Engineer: The target is pseudouridine synthase from Citroniella saccharovorans.

Target sequence: MNKRAGVVSAVEDNIYQTVVEELDDYLLSFKPFPVGRLDRDTTGLLILTNDGDFSHNCMHPKRGVKKTYLALVDRDLEEKDVVKFQKGIFLEEENIRTKEAKLEILEDRLARVTITEGKYHQVKRMFKACEKNVIELKRIKIGEYELPEDLKLGDYREVDRNSLDKIFE

Starting minibinder: PRSAAERYASLGFEGNRKEVLAVMERIVRNGARGRSPELRELIRDAAVNAQRAILKSSKARTRDGREILAFLERVKRTLAQ

In silico complex, binder last:
């Protein structure tokens, strides 16, 4: 799925439309659920499955599955931000330092970010520690599995399980 | 003149779209030449999401709503060049 903004990564929600509710009746019959979560205002690559073991393996911290994002921020990116992401940023609520993360500056306020963890609002919090606010966030890759270029925002497609092996590379 | 960001805010939609709309205004004014494919993708998505939000509301029929919808379409055309 190329998740659109305004939809929650859940099977059910009392307030907002969910990613599962966007599926046709045929796919819904398999009782799919989201693998991990994207925030309601975050867009991009989201996997839906009915395989609990697959979902667990994708999200397990020990697997270190990479997640790659495009992030547009409200202030110019600096080389010191790249160093901070690489060395790790202290997250006070969890009382931990983030693992090594890659920040690539693509334009003055546009970054490609790769993380191997999935803590609550992690990318947004890491940029906030650099005194920058994320204004657009899109997940473009999980492991080596890329969001297809021809999959439009809000669209989804069924894929062969073997194509998802790239998640673990 | 009122910016697209100011008009969008007057419609009372959720989220902080002011900064994204300011980027869109700059793209319409200056063109998208030299901007990365990644930026074009993000801004196009933001324009599509904003259009959907307005069209779902009663605000689509207002003057400000119609003007912003036209502006967002112009953003998408500029990004396609």
């Amino acid at each position: 799925m190329n998740k659109r903004a305004g939809v929650v990564s859940a099977v059910e929600d009392n307030i907002y439309q969910t990613v599962v509710e966007e599926l046709d009746d045929y796919l819904l019959s398999f009782k799919p659920f989201p693998v991990g979560r994207l925030d309601r205002d975050t867009t991009g690559l989201l996997i839906l499955t009915n395989d609990g073991d697959f979902s667990h393996n994708c999200m397990h911290p020990k697997r270190g599955v990479k997640k790659t994002y495009l992030a547009l921020v409200d202030r110019d990116l600096e080389e010191k931000d790249v160093v901070k992401f690489q060395k790790g940023i202290f997250l006070e609520e969890e009382n931990i330092r983030t693992k090594e993360a890659k920040l690539e500056i693509l334009e003055d306020r546009l970054a490609r970010v790769t993380i191997t963890e999935g803590k609550y609002h992690q990318v947004k919090r890491m940029f906030k520690a650099c005194e920058k606010n994320v204004i657009e966030l899109k997940r473009i890759k999980i492991g080596e599995y890329e969001l297809p270029e021809d999959l439009k925002l809000g669209d989804y497609r069924e894929v062969d399980r073997n194509s998802l092996d790239k998640i673990f590379e | 003149p009122r910016s697209a960001a100011e008009r969008y805010a007057s419609l009372g939609f959720e989220g902080n779209r002011k900064e994204v709309l300011a980027v869109m205004e700059r793209i319409v004014r200056n063109g998208a030449r030299g901007r990365s494919p990644e930026l074009r993708e993000l801004i196009r998505d933001a324009a599509v999401n904003a259009q959907r939000a307005i069209l779902k509301s009663s605000k689509a029929r207002t003057r400000d709503g119609r003007e912003i919808l036209a502006f967002l379409e112009r953003v998408k055309r500029t990004l396609a060049q």

Analyst: All structures and binding effects here come from computed predictions, not laboratory measurements.

Engineer: What do the binder mutations E19->G, V20->I and L42->A do to binding?

Analyst: Predicted binding becomes much weaker, so the start remains the incumbent. Originally, E19 and V20 on helix 2 rest against target I135, and L42 on helix 3 against target L70 and K138. The variant cannot be placed reliably. Alanine may leave a hydrophobic gap, and glycine may loosen the helix.

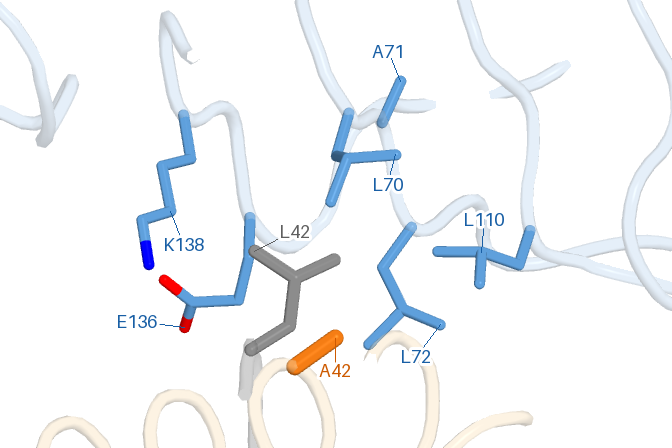
L42->A near target L70 and K138, with the old side chain gray, the new one orange and target residues blue. In every panel, a dashed line is a polar contact in that particular model; the discussion ignores those that don't recur across predictions.

Engineer: Would you expect R35->Y, A46->T and N49->K to bind less well than the incumbent?

Analyst: Yes, far weaker binding is predicted, with no dependable placement. Tyrosine cannot reproduce the salt bridge from loop residue R35 to target E107. On helix 3, N49 normally hydrogen-bonds to the backbone of target A5, while A46 only grazes target E136.

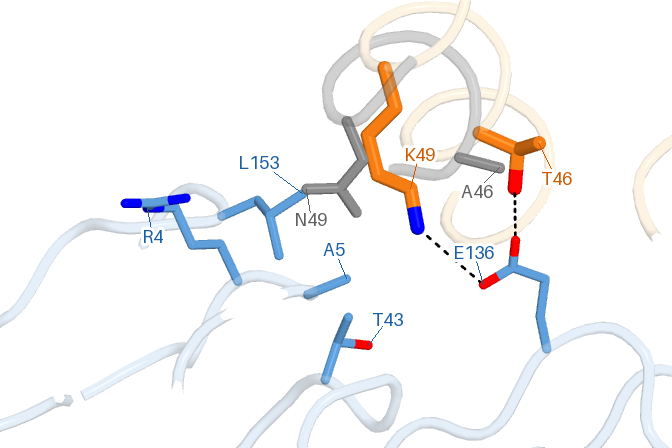
N49->K and A46->T near target R4, A5 and E136.

Engineer: Is binding worse or better with R17->N, N49->L and R52->I?

Analyst: Worse, as predicted. On helix 2, N17 trades a salt bridge with target E136 for a hydrogen bond to target I135's backbone. L49 leaves target A5 for L153, and I52 on helix 3 loses touch with target R4. Removing a positive charge beside that arginine apparently fails to offset the losses.

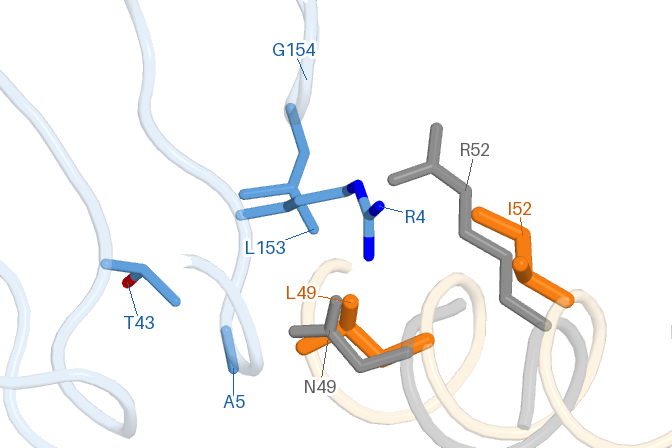
N49->L and R52->I near target R4, A5 and L153.

Engineer: What follows from E19->H, E41->D and V48->P?

Analyst: Predicted binding falls sharply. H19 adds contact with target D74. On helix 3, the binder's D41 still pairs with target K138 but no longer lies along it, P48 abandons target L153, and N49 loses target A5. Proline plausibly distorts this helix, though its effect isn't isolated.

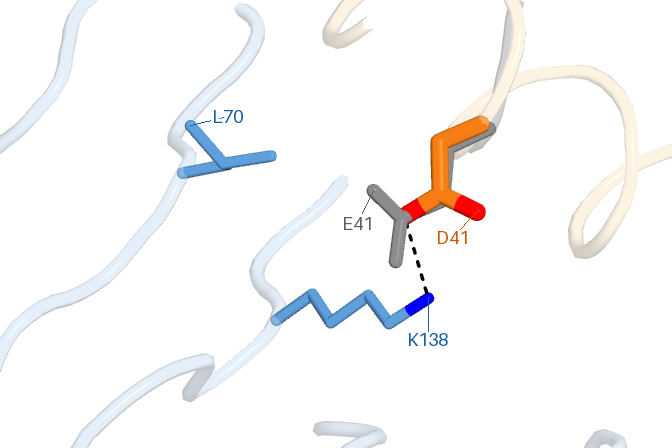
E41->D near target L70 and K138.

Engineer: Should E19->K, S36->H and N49->E bind less well?

Analyst: No, comparable binding is expected, and the incumbent stays. K19 and E49 form salt bridges with target D74 and R4, respectively. In the loop, H36 keeps the backbone hydrogen bond to target E107 and reaches L106 and L110. Losing serine's side-chain bond, the target A5 contact and some helix 3 packing may cancel those gains.

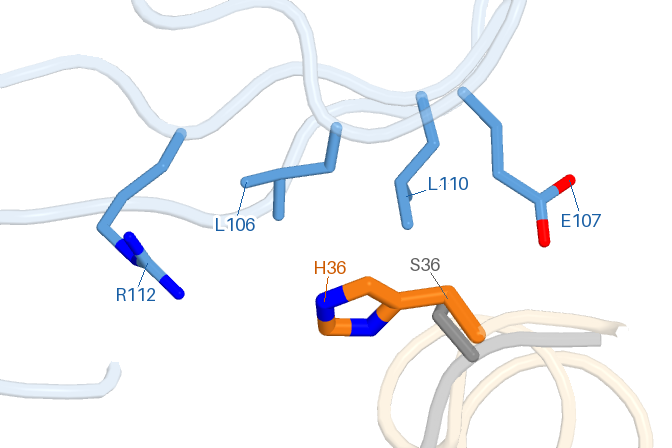
S36->H near target L106, E107 and L110.

Engineer: Worse or better with S36->M, E38->S and R52->A?

Analyst: Worse, in the prediction. E38 on helix 3 touches target L70 and L106 and pairs with R112; the short, neutral serine keeps only L70. M36 retains the backbone bond to target E107 but lacks serine's hydroxyl, and A52 no longer reaches target R4.

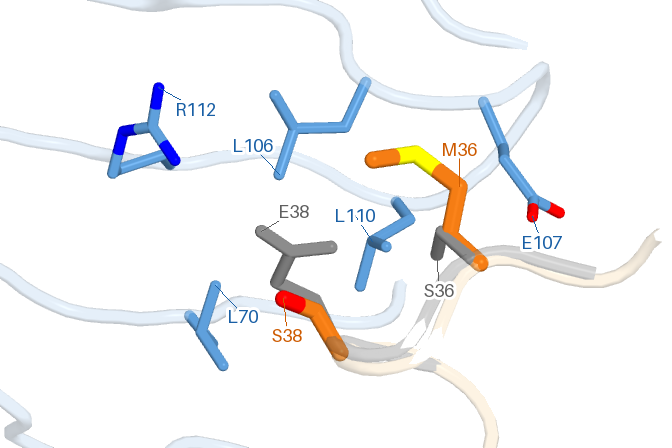
S36->M and E38->S near target L70, E107 and R112.

Engineer: What effect do E19->D, R35->K and E38->N have?

Analyst: Modelled binding weakens. D19 puts negative charge near target D74, K35 only brushes target E107, and N38 loses target L106 and R112. Lysine keeps the charge, so arginine's reach and broad hydrogen-bonding tip may matter. Binder K56 gains a hydrogen bond to target Q17, apparently too little to compensate.

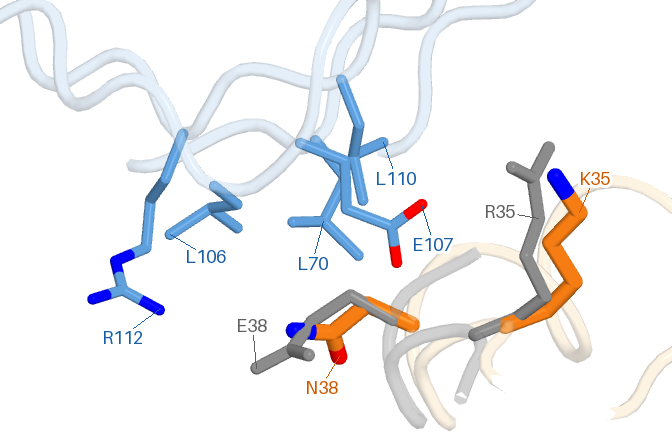
E38->N and R35->K near target L106, E107 and R112.

Engineer: Would R35->Y, L42->W and V48->E be expected to bind less well?

Analyst: Yes, much less well by prediction, and no reliable complex emerges. The bridge to target E107 is again forfeited, tryptophan may crowd target L70 and K138, and glutamate puts a charge where valine meets target L153.

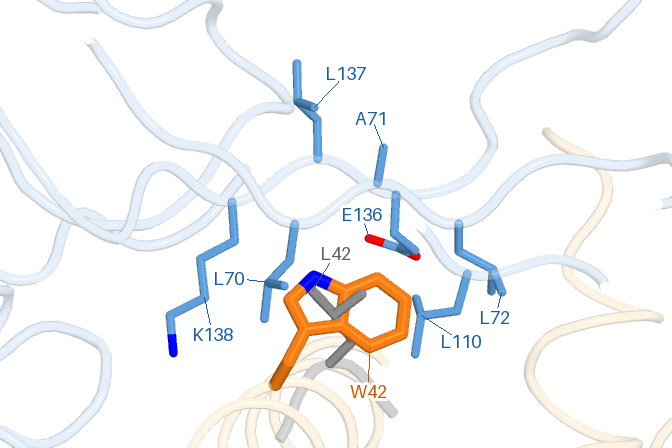
L42->W near target L70, L72 and K138.

Engineer: Is binding worse or better with N16->A, V20->T and A22->K?

Analyst: Better, by prediction, and this becomes the incumbent. Threonine is about valine's size but has a hydroxyl, which hydrogen-bonds to target E136. Neither A16 in the loop nor K22 on helix 2 holds a lasting contact. Meanwhile, binder R17 gains target I135 and a salt bridge to target D41, and binder L39 reaches target L72. T20 is the likeliest contributor, though all three change together.

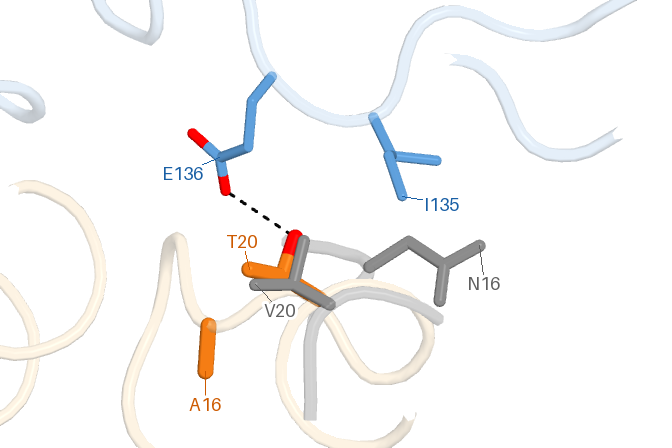
V20->T and N16->A near target I135 and E136.

Engineer: What do S36->F, E38->D and R52->Q do?

Analyst: They weaken predicted binding. D38 still pairs with target R112 but loses L106, suggesting that length matters alongside charge. F36 touches target L106 but gives up the side-chain hydrogen bond to E107, and Q52 scarcely meets target R4.

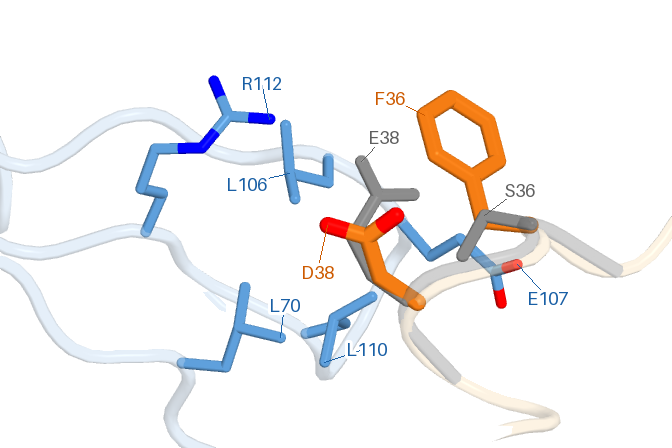
E38->D and S36->F near target L106, E107 and R112.

Engineer: Would E14->W, E19->W and A46->Y be predicted to bind less well than the incumbent?

Analyst: Yes, far weaker binding is predicted. Loop residue E14 forms a salt bridge with target R40, which tryptophan loses. W19 moves from target I135 to R109, Y46 still only skims target E136, and binder L39 loses target L72. The added bulk may displace the binder.

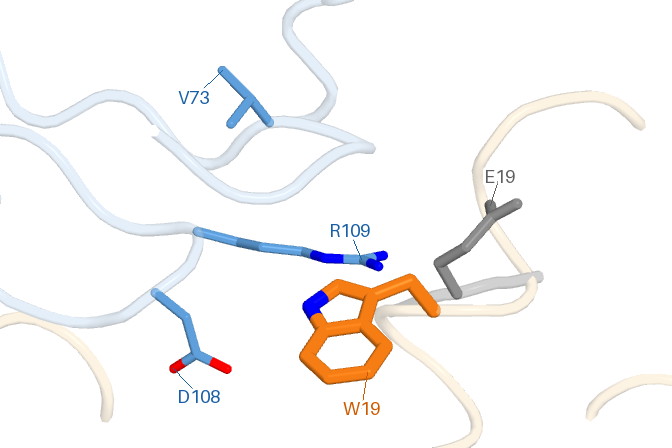
E19->W near target D108 and R109, with the old binder superimposed on the new pose.

Engineer: Worse or better with L42->I, I43->L and I68->V?

Analyst: Better, as modelled, so this is the new incumbent. I42 keeps target L70 and exchanges K138 for E136. Neighbouring L43 remains marginal to target L72, and V68 on helix 4 has no stable target contact. Binder A16, L39 and A46 now meet target I135, L110 and E136, respectively, while the contacts R17 and L39 had gained disappear. Subtle hydrophobic reshaping may seat the helices better.

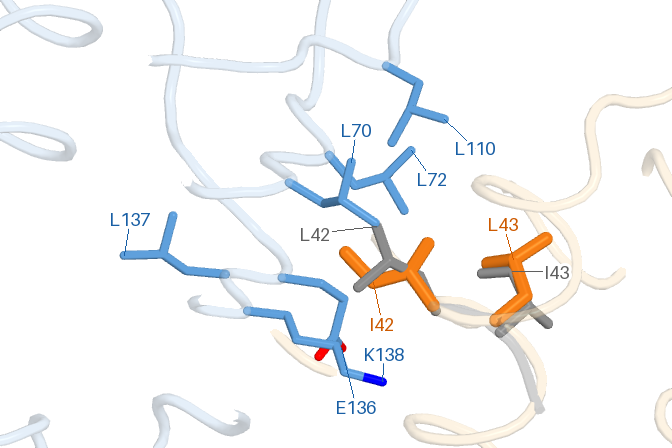
L42->I and I43->L near target L70, L72 and E136.

Engineer: What is the consequence of T20->V, V23->I and R35->V?

Analyst: Predicted binding weakens. In the incumbent, T20 hydrogen-bonds to both target E136 and the backbone of I135; valine merely touches them. V35 loses the bridge to target E107. On helix 2, I23 reaches target L72, which seems not to repay those polar losses.

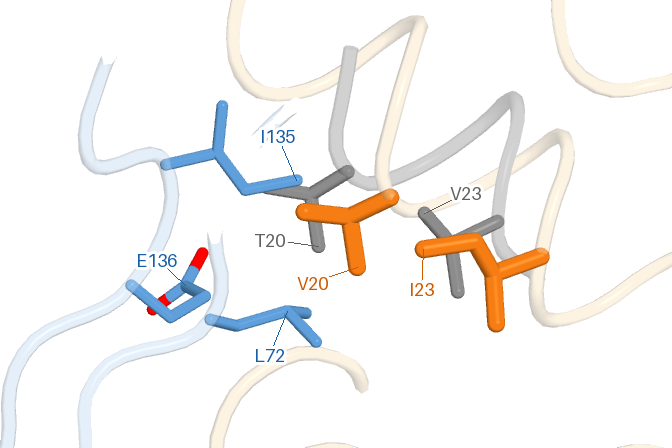
T20->V and V23->I near target L72, I135 and E136.

Engineer: Should A16->T, R35->S and A46->V bind less well?

Analyst: Yes, weaker binding is predicted. T16 adds a hydrogen bond to target I135's backbone, and V46 stays against target E136. However, S35 cannot sustain the bridge to target E107, binder L39 loses target L110, and N49 loses its bond to target A5.

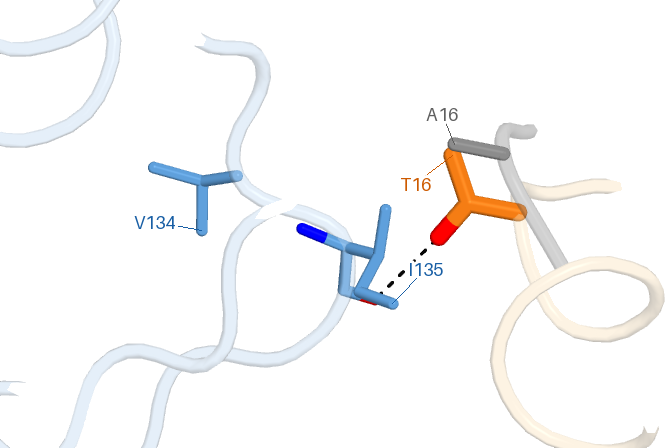
A16->T near target V134 and I135.

Engineer: Is binding worse or better with E38->R, L39->F and D45->V?

Analyst: Predicted to be much worse, with no trustworthy placement. Helix 3 loses the acids that pair with target R112 and K138, and R38 could repel the former. L39 normally lies against target E107 and L110, but phenylalanine's effect can't be separated here.

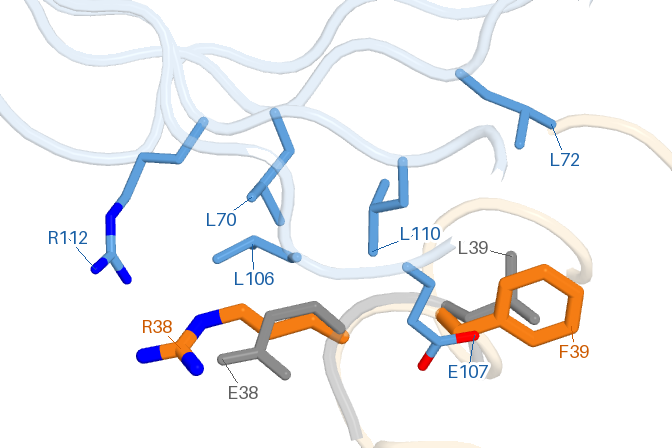
E38->R and L39->F near target E107, L110 and R112.

Engineer: What happens with V23->I, L39->H and V48->Q?

Analyst: Predicted binding is essentially unchanged, and the incumbent stays. H39 keeps target E107 and L110, Q48 keeps target L153, and I23 reaches target L72, while binder S36 sits less snugly against target E107. Positions 39 and 48 seem to accept some polarity.

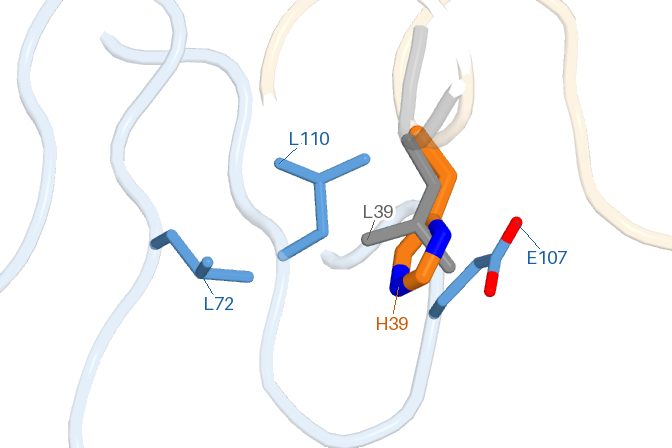
L39->H near target L72, E107 and L110.

Engineer: Would you expect R35->K, N49->R and K56->R to bind less well?

Analyst: Yes, predicted binding is weaker. K35 again fails to bridge to target E107. R49 pairs with target E136 but loses the hydrogen bond to A5, and R56 on helix 3 moves away from target R4. Binder R17 regains target D41 and I135, while A16 and V48 lose their contacts. The new salt bridges appear insufficient.

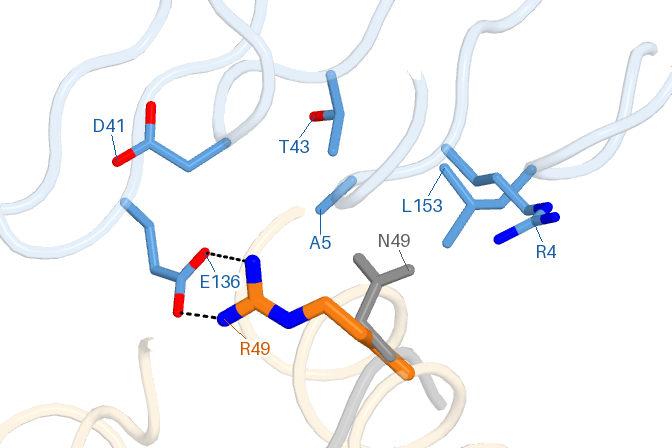
N49->R near target R4, A5 and E136.

Engineer: Worse or better with R26->I, L39->F and E41->M?

Analyst: Neither; predicted binding is about level, so the incumbent stays. I26 removes a helix 2 positive charge near target R109, F39 swaps target L110 for L72, and M41 touches target K138 without a salt bridge. Binder A16 and R17 lose target I135 and E136, respectively. Phenylalanine is tolerated here, which points to the lost acids in the earlier L39->F variant.

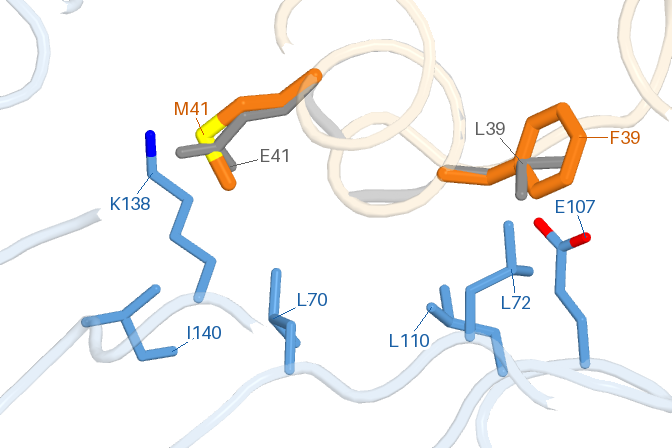
L39->F and E41->M near target L72, E107 and K138.

Engineer: Which design is best overall?

Analyst: The one carrying N16->A, V20->T, A22->K, L42->I, I43->L and I68->V. It has a confidently modelled interface and is predicted to bind better than the start.

Final sequence: PRSAAERYASLGFEGARKETLKVMERIVRNGARGRSPELREILRDAAVNAQRAILKSSKARTRDGREVLAFLERVKRTLAQ

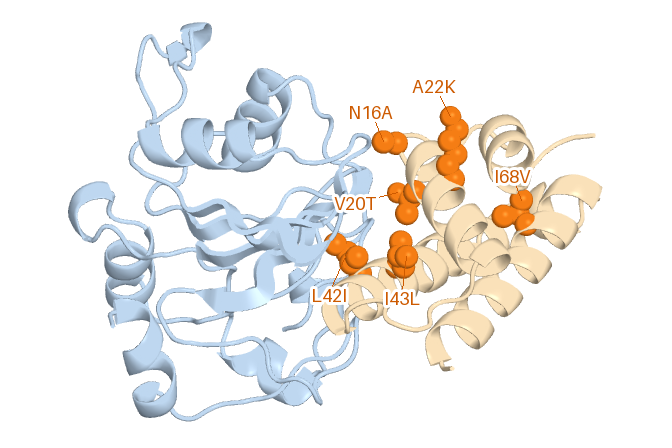
The final complex, with the target pale blue, the binder pale orange and side chains that differ from the start as orange spheres.

Engineer: What does this target want from a binder?

Analyst: The predictions favor close hydrophobic fit bordered by well-placed polar groups, although combined mutations leave individual roles inferred. They favor arginine at binder position 35 for target E107, and glutamate at 38 for target R112 and L106. Every variant replacing either fares worse, even with the charge preserved.

They also favor threonine at 20 to hydrogen-bond with target I135 and E136, a medium aliphatic residue such as isoleucine at 42 against target L70, and alanine at 46. Supporting salt bridges join binder E14, R17 and D45 to target R40, E136 and K138, respectively. Variants replacing binder R52 all decline, despite its nearness to target R4.

Binder positions 19, 36, 39, 41, 48 and 49 tolerate selected substitutions. The predictions argue against proline in helix 3, very small or bulky residues at 42, and trading the key salt bridges for extra contacts elsewhere.